Student: The target is a GFA family protein from a Verrucomicrobiota bacterium.

Target sequence: MWPWWPDGLKSHSRRVLLRRDPLSCYRTNCHCGNCRRAIGAQSVAWVIVDRVNFVIEKGEPRRFRTDTEAWRTFCPTCGTSITYESDRRADQVDLTTGSLDTPGDFAPQSDTYADEKVEWVGLVERLS

Starting binder sequence: QPRELSDNVDEYSPEGRRLYEEYFAFLLAARRAGHFIYPTPEGKAAKDKAVAMKDAILELEAQ

Tutor: All structures and binding effects discussed here are computer predictions, not laboratory measurements.

Student: What does K54R do in the binder?

Tutor: It is predicted to be harmless, ranking about level, and the parent sequence stays. Lys54, in the third helix, forms a salt bridge with the target's Asp50, while arginine only grazes target Val52 and Asn53. A new hydrogen bond from binder Tyr20 to target Asp91 may offset the loss.

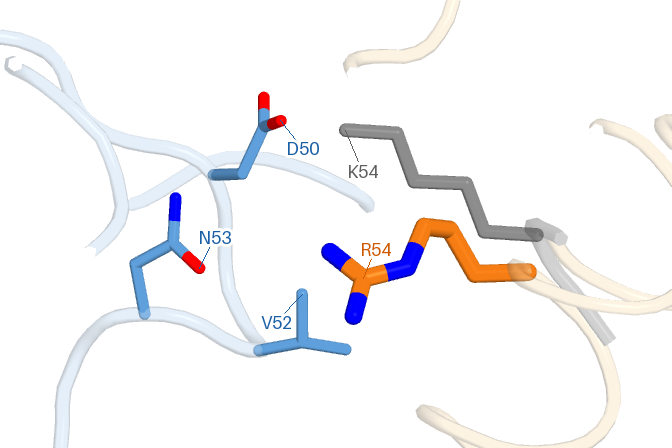
K54R near target Asp50, Val52 and Asn53, with the old side chain gray, the new one orange and target residues blue. In every panel, a dashed line is a polar contact in that particular model; the text follows the consensus of the predictions, so the two can differ.

Student: And I37L?

Tutor: This mutant ranks better and becomes the parent sequence. Both side chains rest against the target's Pro61 and Arg63 from a binder loop. Leucine branches farther from the backbone and may fit more comfortably, though the contacts show no difference.

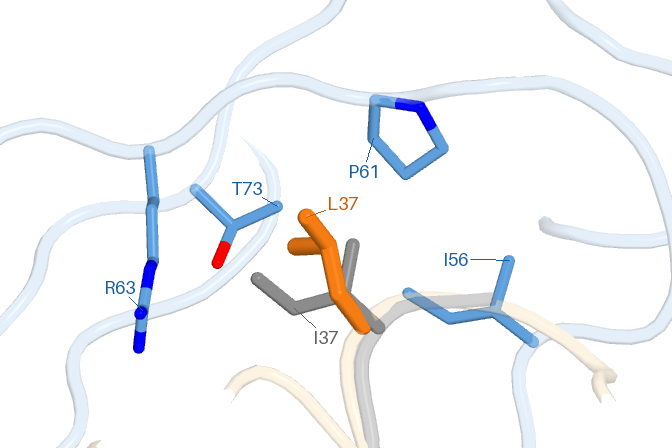
I37L with target Ile56, Pro61, Arg63 and Thr73.

Student: What about G34Y with P39I?

Tutor: The pair is predicted to be very harmful. In the parent's loop, Gly34 brushes target Arg63, and Pro39 brushes target Ile56 and Glu57. The mutant cannot be placed reliably on the target. Losing glycine's flexibility or proline's rigidity could disturb the loop.

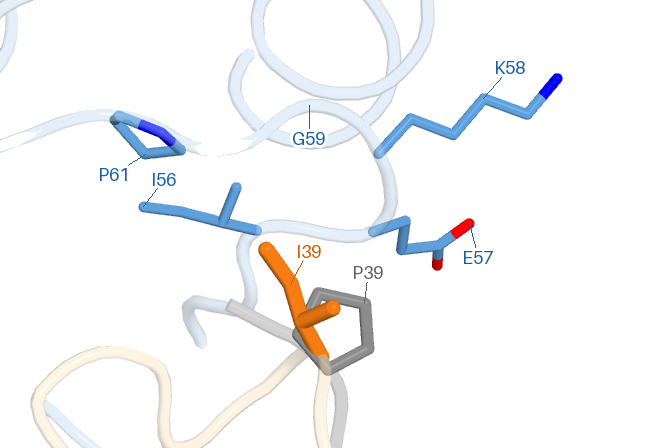
P39I overlaid on the parent's pose, near target Ile56, Glu57 and Pro61.

Student: How do L28Y, R31D and F36E fare together?

Tutor: They rank far worse, with no dependable binding arrangement. In the parent, second-helix Leu28 lies against target Asp87 and Ala90, Arg31 forms a salt bridge with target Glu85, and loop residue Phe36 meets target Arg51. Aspartate could repel Glu85, but the blame cannot be apportioned.

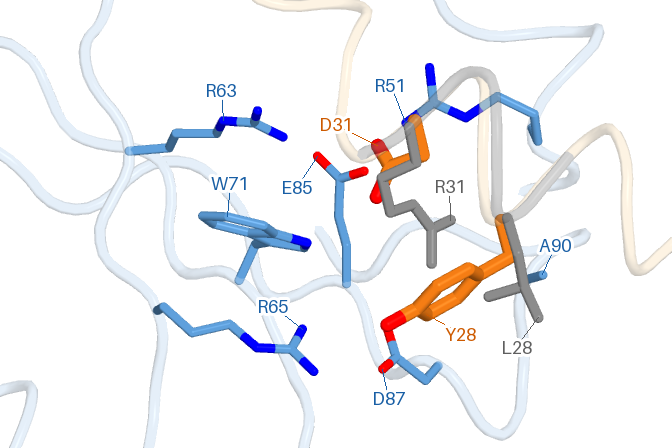
R31D and L28Y overlaid on the parent's pose, near target Glu85, Asp87 and Ala90.

Student: Suppose we combine F24R, R31V and K54R?

Tutor: That is predicted to be helpful, and all three carry forward. In the second helix, Phe24 lay along target Arg88 to Ala90, whereas Arg24 forms a salt bridge with target Asp91. Val31 gives up the Glu85 bridge and several hydrogen bonds, but keeps its backbone bond to target Arg63 and touches target Arg51 without arginine's like charge. Arg54 leaves Asp50 for Val52. Better charge matching may contribute, but no substitution earns individual credit.

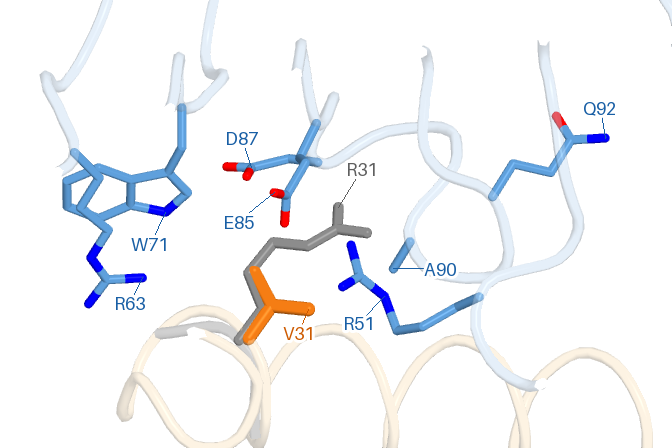
R31V with target Arg51, Arg63, Trp71 and Glu85.

Student: What happens with L28E?

Tutor: The mutant ranks worse. Leucine touches the target's Asp87 and Ala90, while glutamate keeps only Asp87, and binder Tyr20 loses its hydrogen bond to Asp91. Replacing a hydrophobic group with an acid beside another acid is plausibly unfavorable.

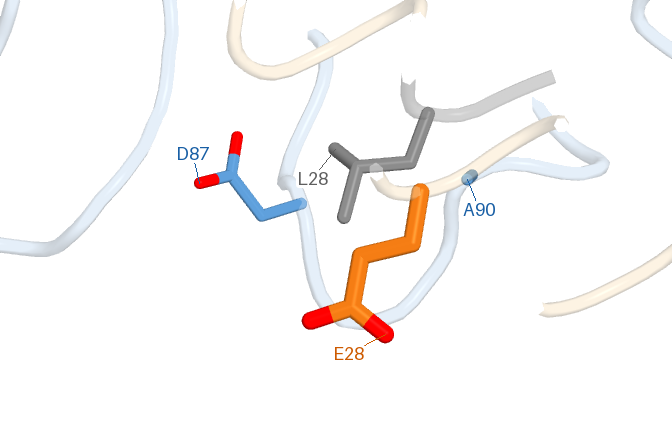
L28E with target Asp87 and Ala90.

Student: And A33I?

Tutor: It is predicted to be very harmful. Ala33, in the second helix, only skims target Arg63, yet the mutant has no trustworthy placement. So faint a contact explains little, and the larger side chain may instead upset the binder's own shape.

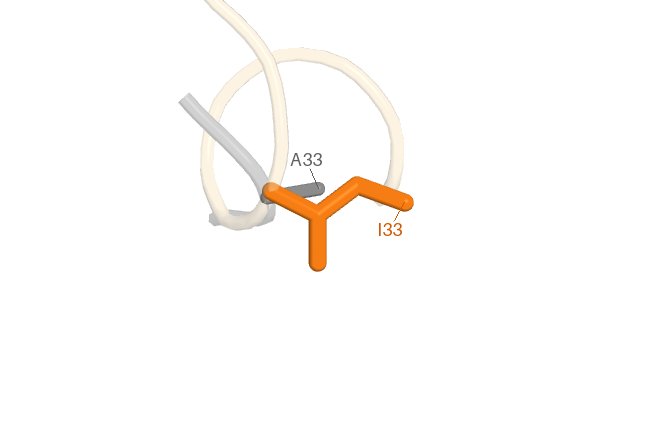
Close-up of A33I overlaid on the parent's pose.

Student: What if A33I comes with R54W?

Tutor: This ranks far worse than the parent sequence. Trp54 touches target Val52 as arginine did, and Ile33 grazes target Arg63 and Trp71. The binder shifts, losing its Leu28 contact with Ala90 and its Val31 contact with Arg51. A33I alone suffices for a large drop, so tryptophan's effect is unclear.

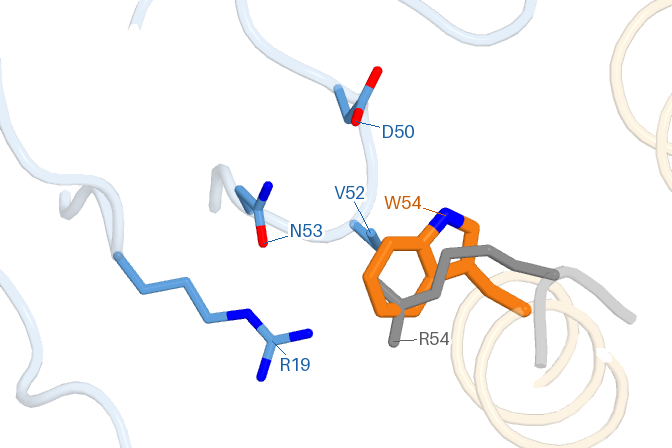
R54W with target Arg19, Asp50, Val52 and Asn53.

Student: What does E4F do?

Tutor: The substitution is predicted to be helpful and joins the parent sequence. Glu4, in the opening loop, had a salt bridge with target Arg20 but sat near the like-charged Asp50. Phenylalanine settles against target Tyr26, Ile48, Val49, Asp50 and Gln92, probably covering hydrophobic surface while removing repulsion. The binder repositions, with its Arg54 gaining a bridge to Asp50 and its Arg24 losing the one to Asp91.

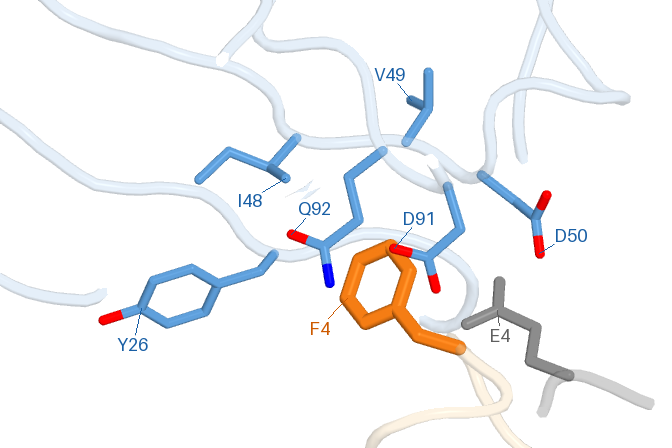
E4F with target Tyr26, Ile48, Val49, Asp50 and Gln92, the old binder overlaid on the new pose.

Student: How about F4H, R24F and L28N?

Tutor: Together they rank worse. His4 hydrogen-bonds to target Asp50 but loses Tyr26, Ile48 and Val49. Phe24 meets target Ala90 and Asp91, where arginine had only light contacts, and Asn28 bonds to the backbone of Asp87, which leucine leaned against. The new bonds may not repay the lost hydrophobic contact.

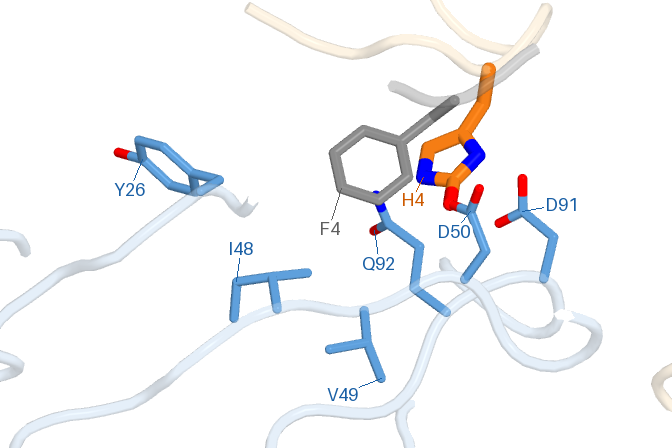
F4H with target Tyr26, Ile48, Val49, Asp50 and Gln92.

Student: And A33F?

Tutor: A large drop is predicted, making it very harmful. Phenylalanine merely skims target Arg63, as alanine does, so the contacts offer no explanation. Together with isoleucine, it suggests this position tolerates bulk poorly.

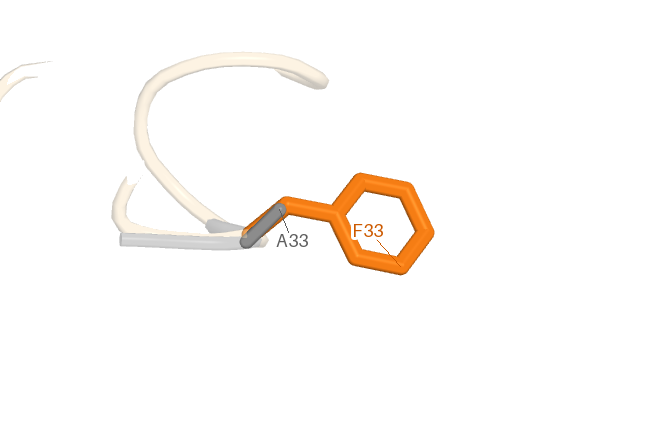
Close-up of A33F.

Student: What comes of F4K, L27Q and L28V?

Tutor: The mutant ranks far worse, and its position on the target is uncertain. The parent's Phe4 covers the patch around target Ile48, its Leu27 meets Ala90 and Asp91, and its Leu28 meets Asp87. Making two of these polar and shrinking the third may weaken both areas at once.

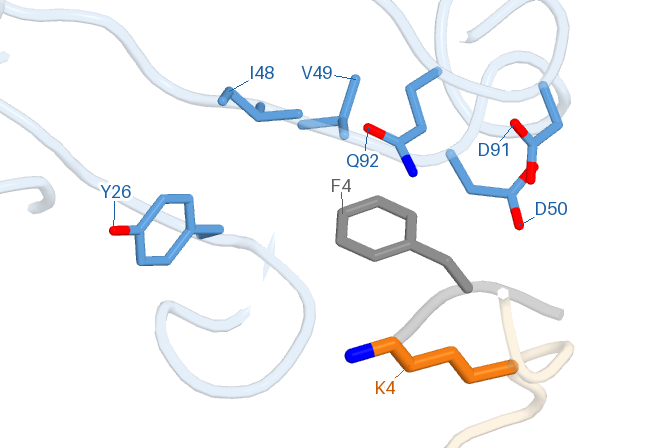
F4K overlaid on the parent's pose, near target Tyr26, Ile48, Val49 and Asp50.

Student: What about Y12L with R54K?

Tutor: This pair ranks better and gives us a new parent sequence. Loop position 12 has no lasting target contact with either residue, and Lys54 retains the salt bridge to target Asp50. Binder Leu5 and Ser6 gain hydrogen bonds to target Asp91, while Phe4 loses Tyr26. The benefit may be an indirect adjustment of the binder's opening segment, though neither substitution is isolated.

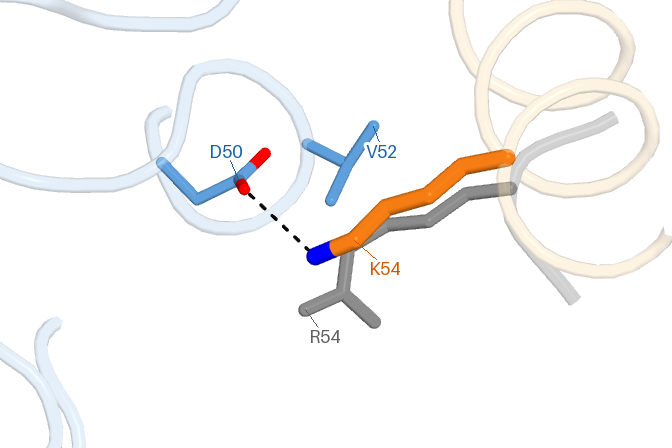
R54K with target Asp50 and Val52.

Student: How do L28F and Y38F do?

Tutor: They are predicted to be very harmful. Phe28 keeps target Asp87 but loses Ala90. In the loop, Phe38 still lies against target Glu60 and Pro61, but without tyrosine's hydroxyl the hydrogen bond to the Pro61 backbone disappears. Binder Pro2 also loses target Ser24 and Cys25. Either substitution could be responsible.

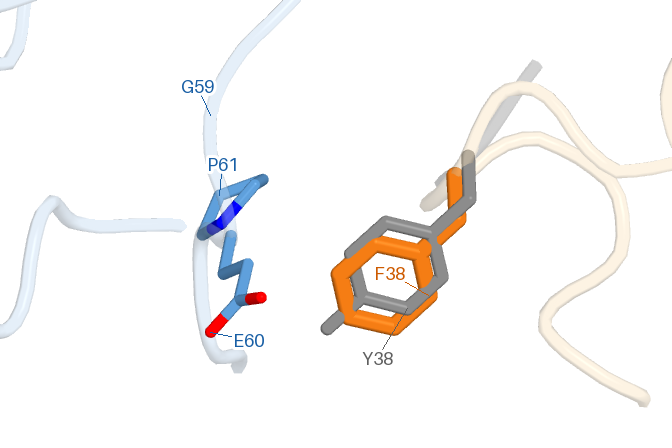
Y38F with target Gly59, Glu60 and Pro61.

Student: And F4Y with Y23N?

Tutor: That mutant ranks far worse. Tyr4 keeps target Ile48 and Gln92 but loses Val49 and Asp50. Second-helix Tyr23 brushed target Asp50, Val52 and Asp91, whereas asparagine makes no consistent contact. Binder Tyr38 also loses its hydrogen bond. The added hydroxyl may fit poorly, or the ring at 23 may support the fold.

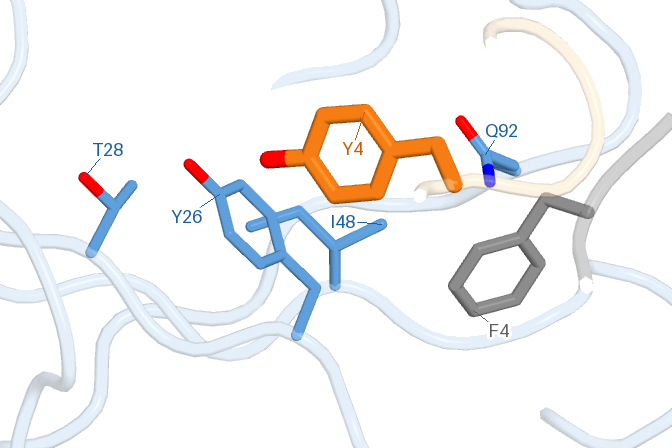
F4Y with target Tyr26, Thr28, Ile48 and Gln92, the old binder overlaid on the new pose.

Student: What about P2S, R24T and L27I?

Tutor: The combination is predicted to be very harmful. Pro2, in the opening loop, rests on target Ser24, Cys25 and Tyr26. Serine lets go, though binder Arg3 takes up those contacts. Thr24 loses arginine's hydrogen bond to the target's Asp87 backbone, while Ile27 keeps Ala90 and Asp91 and adds Arg51. Binder Leu5 and Ser6 lose their backbone bonds to Asp91, so a rearranged opening segment may contribute.

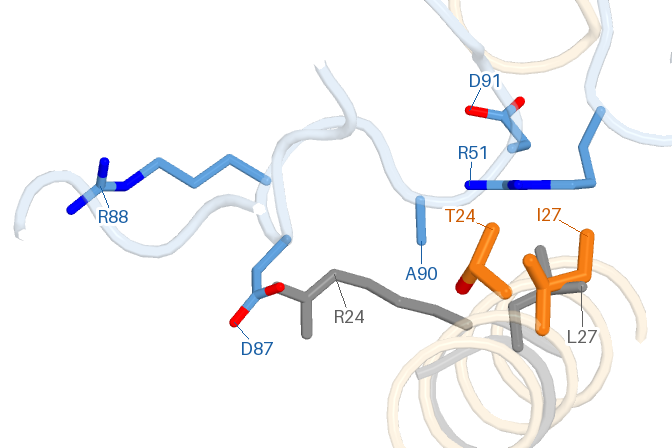
L27I and R24T with target Arg51, Asp87, Ala90 and Asp91.

Student: Which design is best overall?

Tutor: The one carrying E4F, Y12L, F24R, R31V and I37L, with Lys54 restored. It ranks far better than the start, and its predicted interface is confident.

Final sequence: QPRFLSDNVDELSPEGRRLYEEYRAFLLAAVRAGHFLYPTPEGKAAKDKAVAMKDAILELEAQ

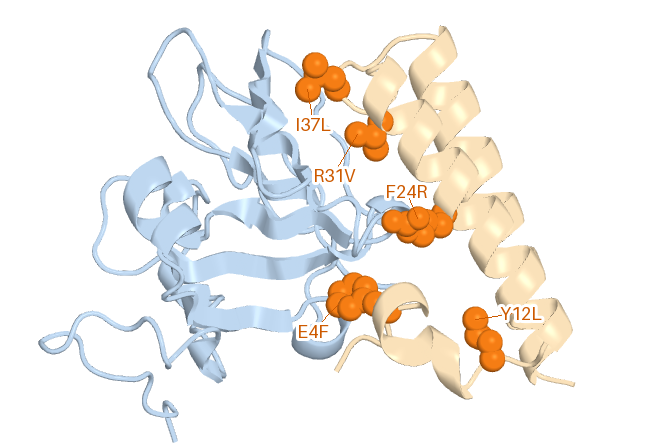
The final complex, with the target pale blue, the binder pale orange and side chains that differ from the start as orange spheres.

Student: What does this target want from a binder?

Tutor: The predictions favor phenylalanine at binder position 4 against target Ile48 and Val49, leucine at 37 against Pro61 and Arg63, and leucine at 28 against Asp87 and Ala90. Each is supported by a single substitution.

With less direct evidence, they favor Pro2 by target Tyr26, Leu27 by Ala90, and Val31 by Trp71 and Arg63. Polar contacts complete the modelled interface: Leu5's backbone and Ser6 bond to target Asp91, Arg24 to the Asp87 backbone, Tyr38 to the Pro61 backbone, and Lys54 to Asp50.

They disfavor bulk at binder position 33 and acids at 4 or 28, beside the target's aspartates. Replacing Gly34 and Pro39 together also looks risky, despite their modest contact with the target.